The target was a bacterial DUF2283 domain-containing protein.

Target sequence: MFLSYDSEGDVLEVVFDESLHQAEQSAYQLRDGIIVYVAARSNKPVQLTLVSYRELARIHAIHFDGWQKLTAAARKRLFPIISSPPLSNFFKFDPKTGYGTIIFPTMPEILAIAA

Starting minibinder sequence: MKRIEIEVRLKDGDNAVRVSAEIVYPDGEKKIALLADFFPWASGIYEFDDAEDLLAFINENDEFSATLVAEEED

Structure prediction before any mutation:
């Protein structure tokens, strides 16, 4: 597992499984600046990109307006993935409201993901 | 932009995560910057003069250890 932060753009990149980085992936944009990458065959999370990470984490409720732009099949596939660890350690999303929150997980939580 | 890569682990655990820290040039000076919000004793962006200071920041905590994996210069 690899964490990379670019302070100039306030961009967090999380690579959950570097062994899948070369494999076929699906990318899902939940809003401008929040992109989830999953392995096409296994549905395992591969990478998360959070643009404006520290800024978004200060906002109480974030509109995930990209969610409703996904197909119904994509939403059905993606919801159990984003509602579970490891992605649920970085953000929470309520499909009823279309809003969620950005989270800073603790280093012990991050290390538990790497297990 | 160049990065320093470290490996962070619990002192009592086998699990490790690789973390990159960026090189920042405020006012023409080279600094190493870490997003510290993941650590319980800190928050925000911390700047260090070199990799040894970055490692000491993490290694001074009793729960964690960090080692240098890679260092690249601009």
């Amino acid at each position: 597992m690899f964490l990379s932060y670019d302070s100039e753009g306030d961009v967090l990149e999380v690579v959950f499984d570097e062994s899948l980085h070369q494999a076929e992936q699906s990318a899902y944009q939940l809003r401008d600046g929040i992109i989830v990458y999953v392995a096409a065959r296994s549905n395992k999370p591969v990478q998360l990109t959070l643009v404006s990470y520290r800024e978004l984490a200060r906002i109480h409720a974030i509109h995930f307006d990209g969610w409703q732009k996904l197909t119904a099949a994509a939403r059905k596939r993606l919801f159990p993935i984003i509602s579970s660890p490891p992605l649920s350690n970085f953000f929470k999303f309520d499909p009823k409201t279309g809003y969620g929150t950005i989270i800073f997980p603790t280093m012990p939580e991050i290390l538990a993901i790497a297990a | 932009m160049k990065r320093i890569e470290i490996e962070v682990r619990l002192k009592d655990g086998d699990n490790a995560v690789r973390v990159s820290a960026e090189i920042v040039y405020p006012d023409g000076e080279k600094k190493i910057a870490l997003l510290a919000d993941f650590f319980p004793w800190a928050s925000g962006i911390y700047e260090f003069d070199d990799a040894e200071d970055l490692l000491a920041f993490i290694n001074e905590n009793d729960e964690f250890s960090a080692t240098l994996v890679a260092e690249e210069e601009d």

All structures and outcomes here came from computed predictions rather than measurements.

The first variant was R9→H, in the binder's first strand, where arginine only grazed target L111. The change had no net effect on predicted binding. Histidine grazed the same leucine, suggesting that neither side chain contributed much. The starting design remained the baseline.

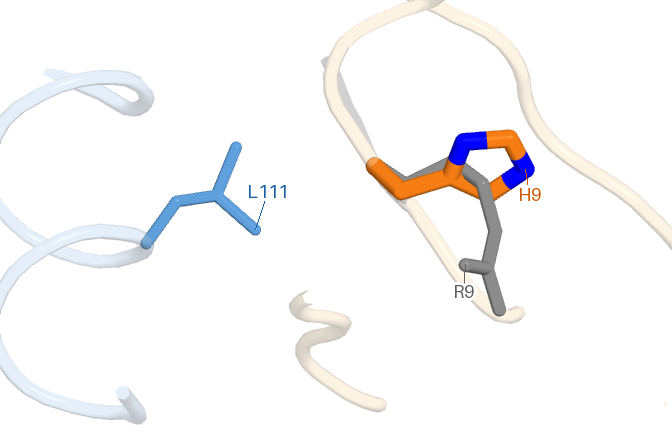
R9→H near target L111, with the old side chain in gray, the new one in orange and the target in blue. Each close-up shows one of several predicted models, with close polar atoms joined by dashes; the text goes by what most predictions agree on, which may be fewer bonds.

E22→I replaced a second-strand glutamate that hydrogen-bonded to target S7 and lay against target D6. The substitution was expected to make binding tighter, and it entered the baseline. Isoleucine packed against D6 without the hydrogen bonds, so relief of repulsion between two negative charges probably outweighed their loss. Elsewhere, binder D37 traded its salt bridge with target R54 for a hydrogen bond to target Y53.

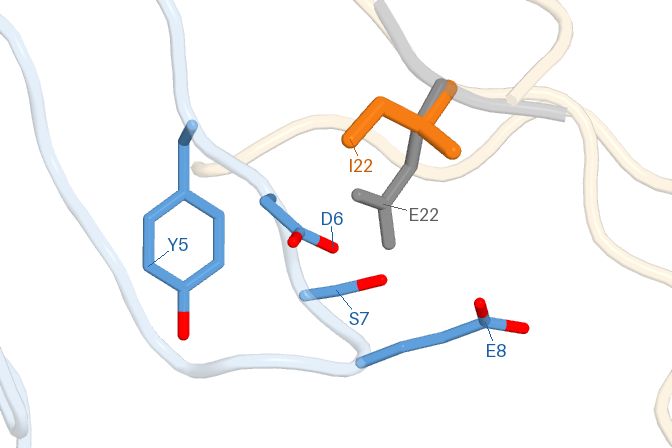
E22→I beside target Y5, D6, S7 and E8.

R18→E changed a second-strand arginine that paired its backbone with target M1 and L3, lay against target F2 and formed a salt bridge with target E18. The prediction placed this variant far below the baseline. The new glutamate held no consistent contact with the target. Charge reversal likely turned attraction into repulsion and unsettled the strand pairing.

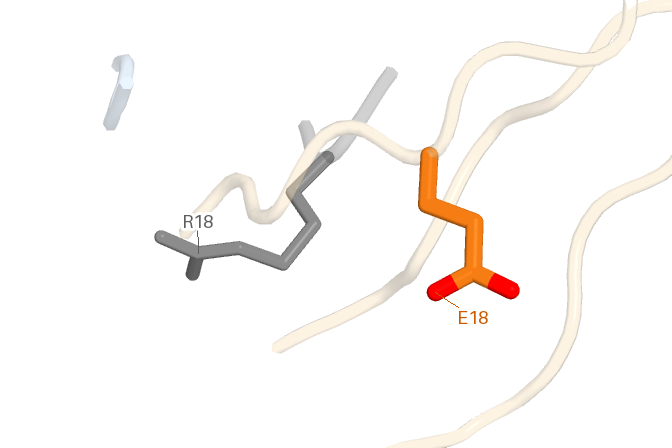
R18→E, with the old binder superimposed on the new pose and no target residue near enough to draw.

V17→Y altered the neighboring valine, which nestled among target M1, M107, I110 and L111. The computed verdict was a large loss. Tyrosine touched target L3, I110 and L111, while binder V8, N15 and F38 each lost a contact with the target's C-terminal region. The ring was probably too bulky for this hydrophobic site.

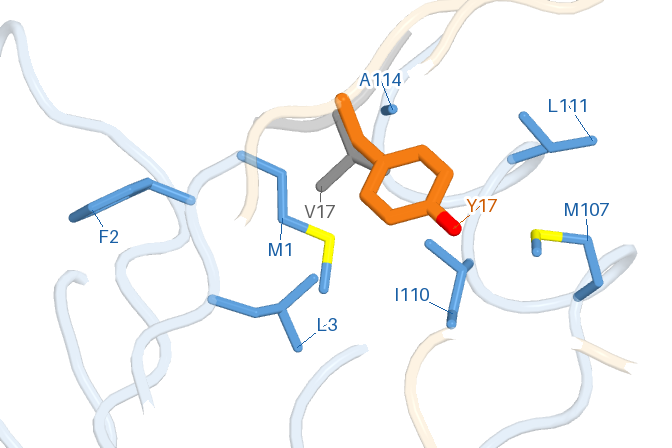
V17→Y among target M1, L3, M107, I110 and L111.

I22→N replaced the isoleucine resting against target D6. Predicted association was favored over the baseline, and asparagine was carried forward. It hydrogen-bonded to the backbone and side chain of target S7, while binder V24 reached target E8 and binder D37 regained its salt bridge. A neutral amide apparently recovered glutamate's hydrogen bonds without its repulsion.

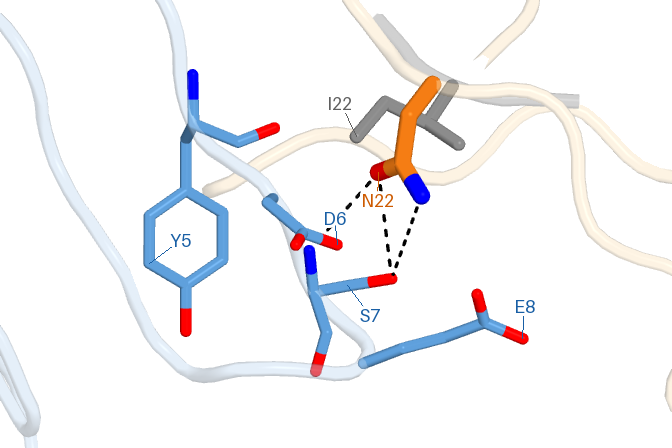
I22→N beside target Y5, D6, S7 and E8.

V19→F enlarged a second-strand residue that touched target L3. What followed was an enhancement of predicted binding, and F19 joined N22 in the baseline. Phenylalanine touched the same leucine, so the contacts alone did not explain the gain, although the ring may have filled the space more completely.

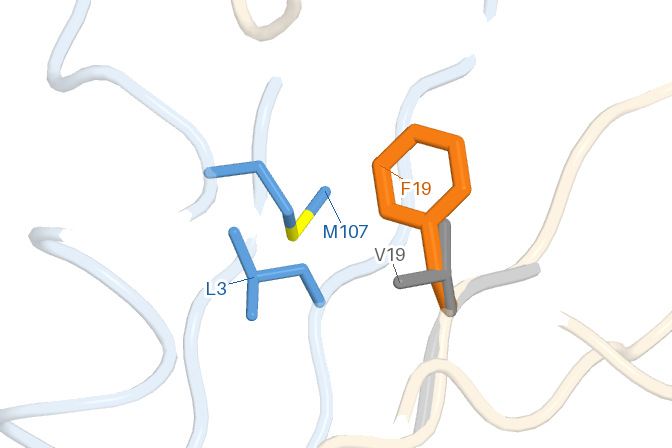
V19→F with target L3 and M107.

F39→R changed a loop phenylalanine that leaned on target M107. Adding this substitution was expected to make binding much weaker. Arginine merely brushed target T106, and binder L35 and D37 lost their contacts with target R54. A charged side chain was probably a poor replacement for an aromatic face against methionine.

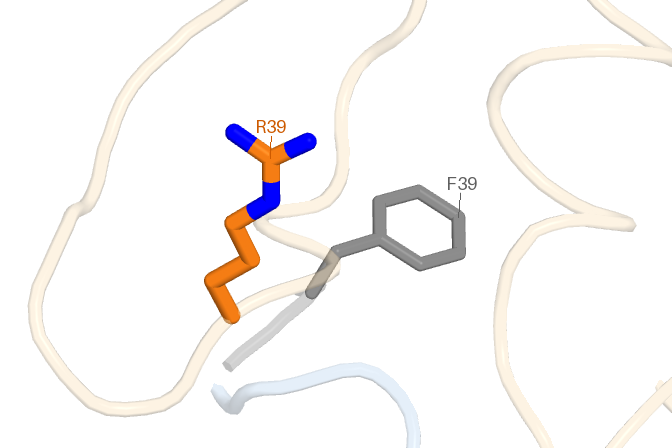
F39→R, with the old binder overlaid on the new pose and no target residue within drawing distance.

R3→Q replaced a first-strand arginine that hydrogen-bonded to target S4 and the backbone of target Y5. Modelling placed the variant below the baseline. Glutamine kept both bonds, but binder N22 lost its bonds to target S7, and binder V24 left target E8. The cost may have been indirect, perhaps from removing a positive charge near an acidic stretch of the target.

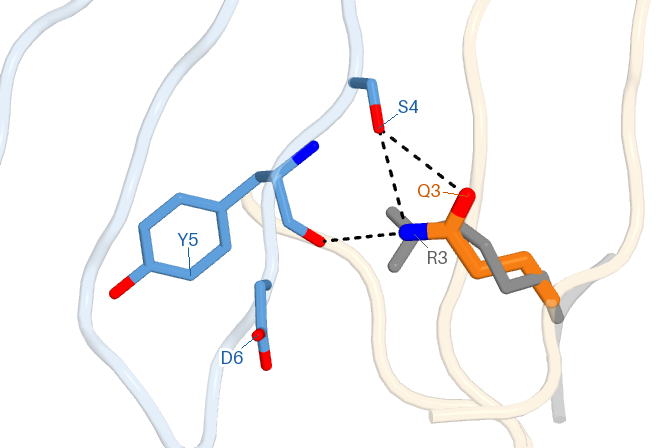
R3→Q alongside target S4, Y5 and D6.

V17→Y was then tried on the baseline carrying F19 and N22, where the valine touched target M1 and I110. The predicted verdict was again a large loss. Tyrosine added contacts with target L3, M107 and L111, but binder D37 parted from target R54 and F104. As before, accommodating the ring seemed to disturb the fit elsewhere.

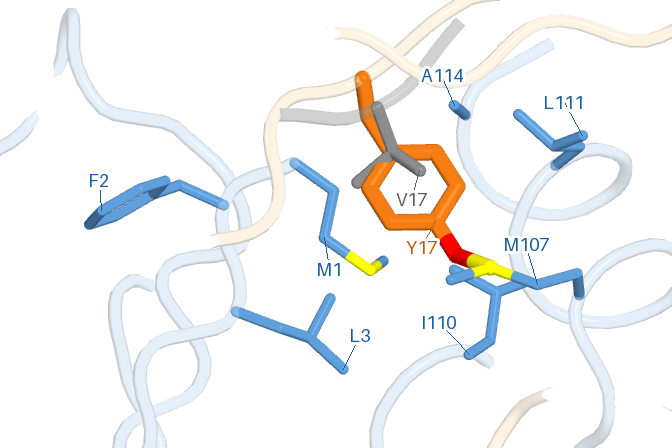
V17→Y surrounded by target M1, L3, M107, I110 and L111.

I45→E changed a fourth-strand isoleucine that lay against target Y5, S7 and R54. Modelled association was disfavored relative to the baseline. Glutamate formed a salt bridge with R54, but the packing disappeared, as did binder D37's bridge to that arginine. The variant apparently exchanged one ion pair for another at the expense of nonpolar contact.

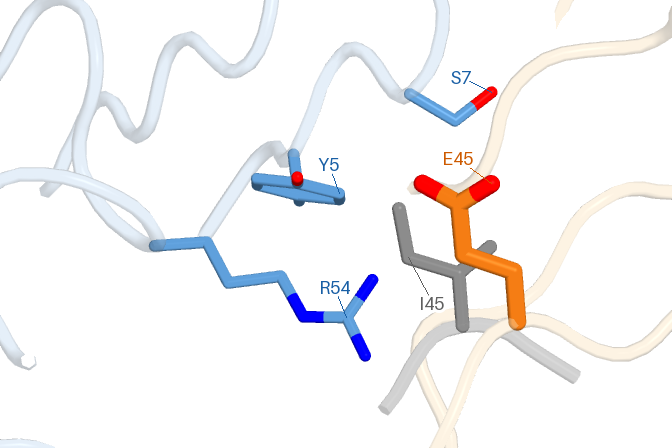
I45→E facing target Y5, S7 and R54.

G44→S added a side chain to a loop glycine in marginal contact with target R54. The predicted consequence was impaired binding. Serine made no firmer contact, while binder L35 lost its packing with R54 and binder F38 with target Y53. The loop may have depended on a backbone shape that glycine adopts more easily.

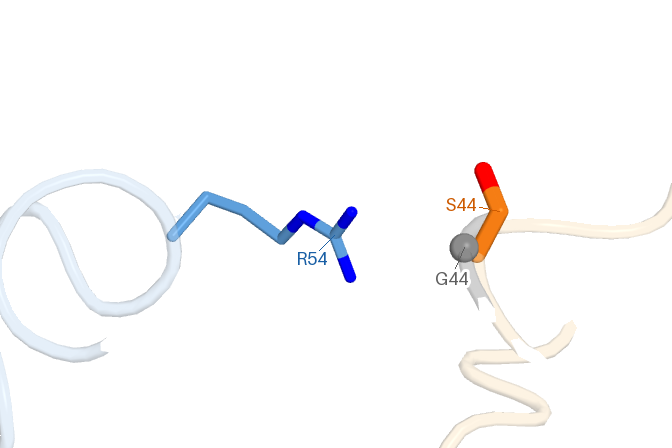
G44→S near target R54.

N15→M replaced a loop asparagine that touched target L111 and A115 and hydrogen-bonded to the L111 backbone. With this substitution, binding was expected to be weaker. Methionine kept the packing but not the hydrogen bond. No other contacts changed, which made that bond the likeliest explanation.

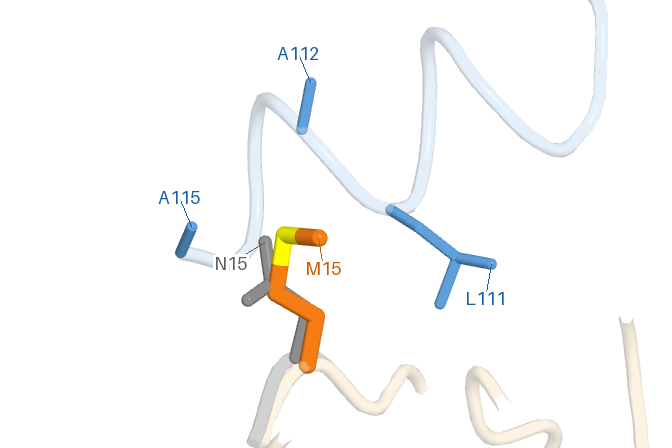
N15→M beside target L111, A112 and A115.

N22→E restored the starting residue where asparagine had touched target D6 and hydrogen-bonded to target S7. The calculation put it far below the baseline. Glutamate only skimmed target Y5, and the binder's contacts with target D6 and E8 fell away. This supported the inference that the target's acidic patch repelled a negative charge here.

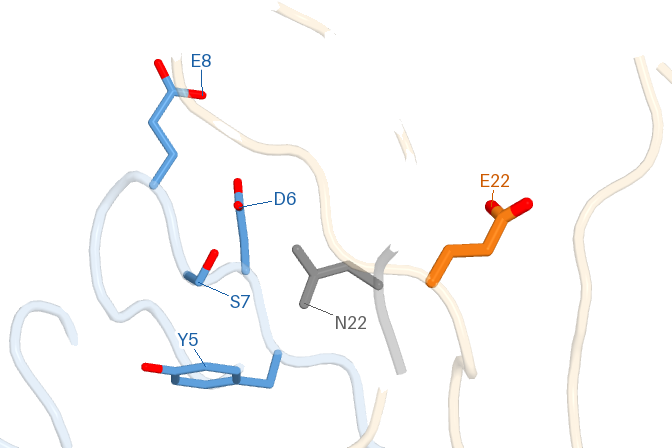
N22→E with target Y5, D6, S7 and E8.

E5→D shortened a first-strand glutamate that rested on target F2. The computed verdict was a large loss. Aspartate carried the same charge but scarcely reached the ring, suggesting that glutamate's extra methylene had supplied useful packing.

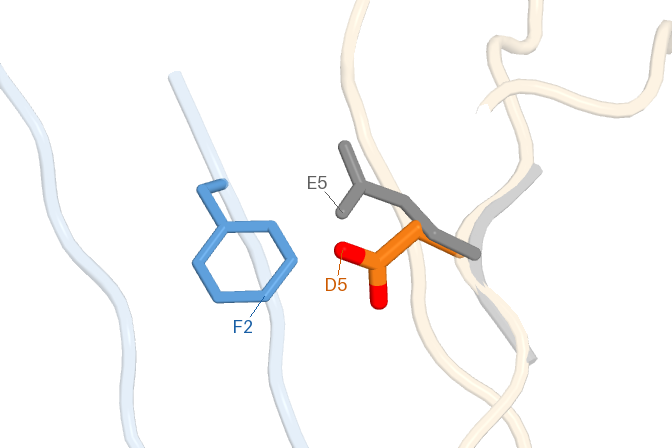
E5→D next to target F2.

D37→R reversed the charge of the loop aspartate that formed a salt bridge with target R54 and touched target F104. Predicted association was less favorable than for the baseline. Arginine kept the F104 contact but lost the bridge, and binder L35 and F38 lost packing against target R54 and Y53, respectively. Repulsion between the two arginines was a plausible cause.

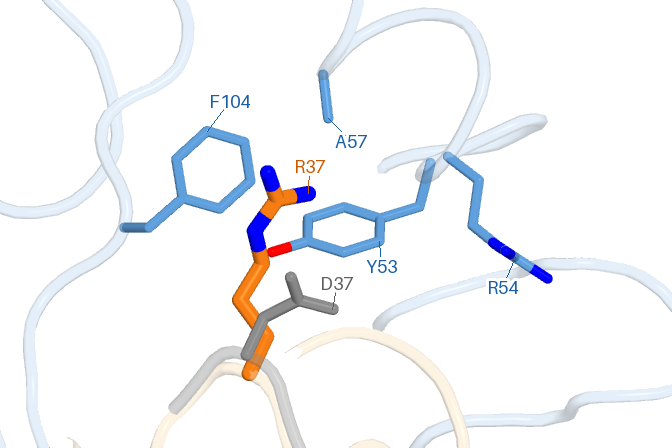
D37→R among target Y53, R54, A57 and F104.

F64→L changed a fifth-strand phenylalanine that spanned target M107, P108 and L111. What followed was a severe impairment of predicted binding. Leucine reached only M107, and binder N15 lost both its packing and its hydrogen bond with L111. The broad ring was probably needed to cover this face of the target's helix.

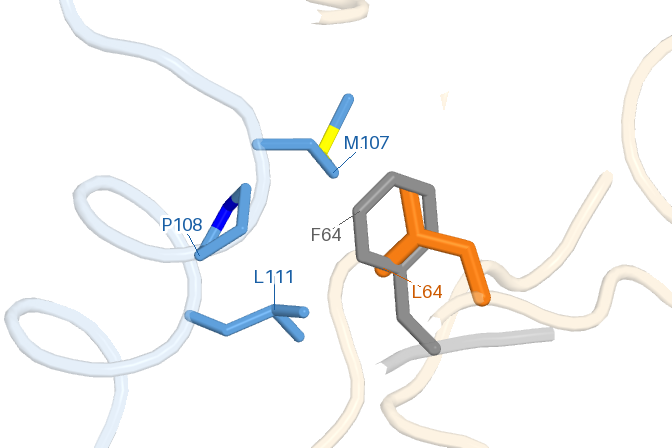
F64→L against target M107, P108 and L111.

I45→M substituted a flexible side chain for the branched one touching target Y5, S7 and R54. This was expected to weaken binding. Methionine retained Y5 and R54 but missed S7, and binder D37 lost its salt bridge. Since glutamate had shared both losses, isoleucine's shape seemed to matter beyond its hydrophobicity.

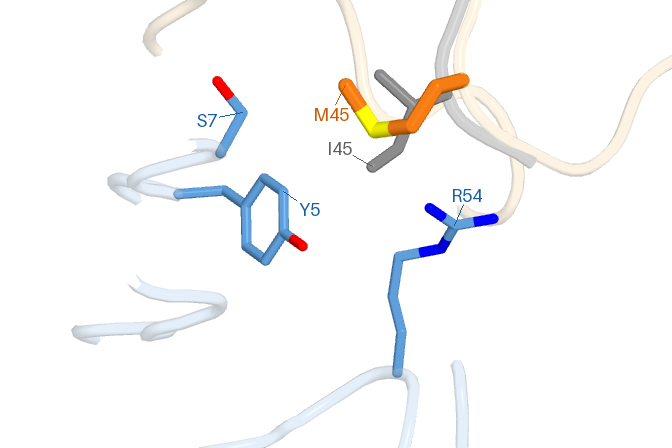
I45→M facing target Y5, S7 and R54.

E5→I replaced the glutamate lying against target F2. The prediction placed it above the baseline, and it was kept. Isoleucine held the F2 contact, binder R3 also reached that ring, and binder S20 gained hydrogen bonds to target S4 and the Y5 backbone. Together with the aspartate result, this suggested that the position rewarded nonpolar surface within reach of F2.

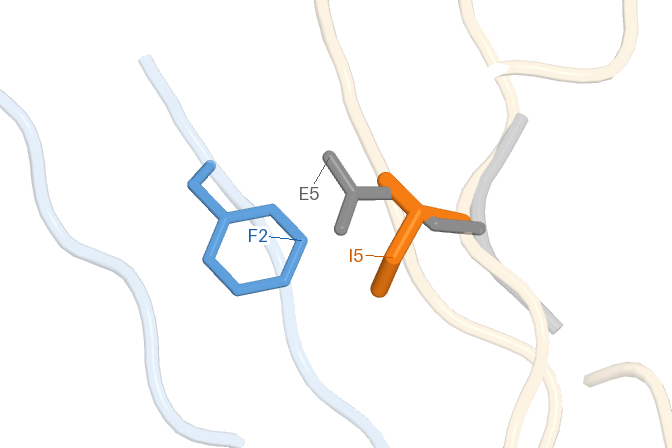
E5→I next to target F2.

The best design overall carried E5→I + V19→F + E22→N. It was predicted to bind far better than the starting design, and its interface was modelled with confidence.

Final sequence: MKRIIIEVRLKDGDNAVRFSANIVYPDGEKKIALLADFFPWASGIYEFDDAEDLLAFINENDEFSATLVAEEED

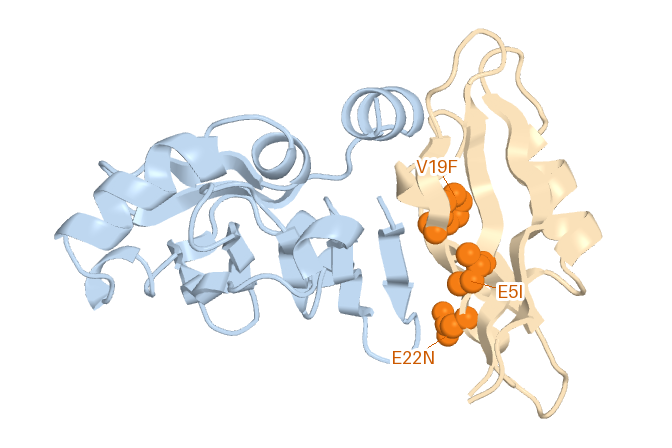
The final complex, with the target in pale blue, the binder in pale orange and the side chains that differ from the start as orange spheres.

Taken together, the predictions favored a binder that paired with the target's N-terminal strand through the backbones of binder R18 and S20, with isoleucine at position 5 against target F2 and phenylalanine at 19 against target L3. Near target D6 and S7, they preferred a neutral hydrogen-bonding side chain at binder position 22, and arginine over glutamine at 3. The target's C-terminal region was best served by aromatic rings at binder positions 39 and 64, a compact valine at 17 and a hydrogen-bonding asparagine at 15; binder F38 also made broad contact, though it was never varied. Around target R54, the favored binder residues were acidic D37, glycine at 44 and branched I45.

The predictions argued against negative charge at binder positions 18, 22 and 45, positive charge at 37 and 39, a bulky ring at 17, methionine at 15 or 45, and side chains at 5 or 64 too small to maintain their packing.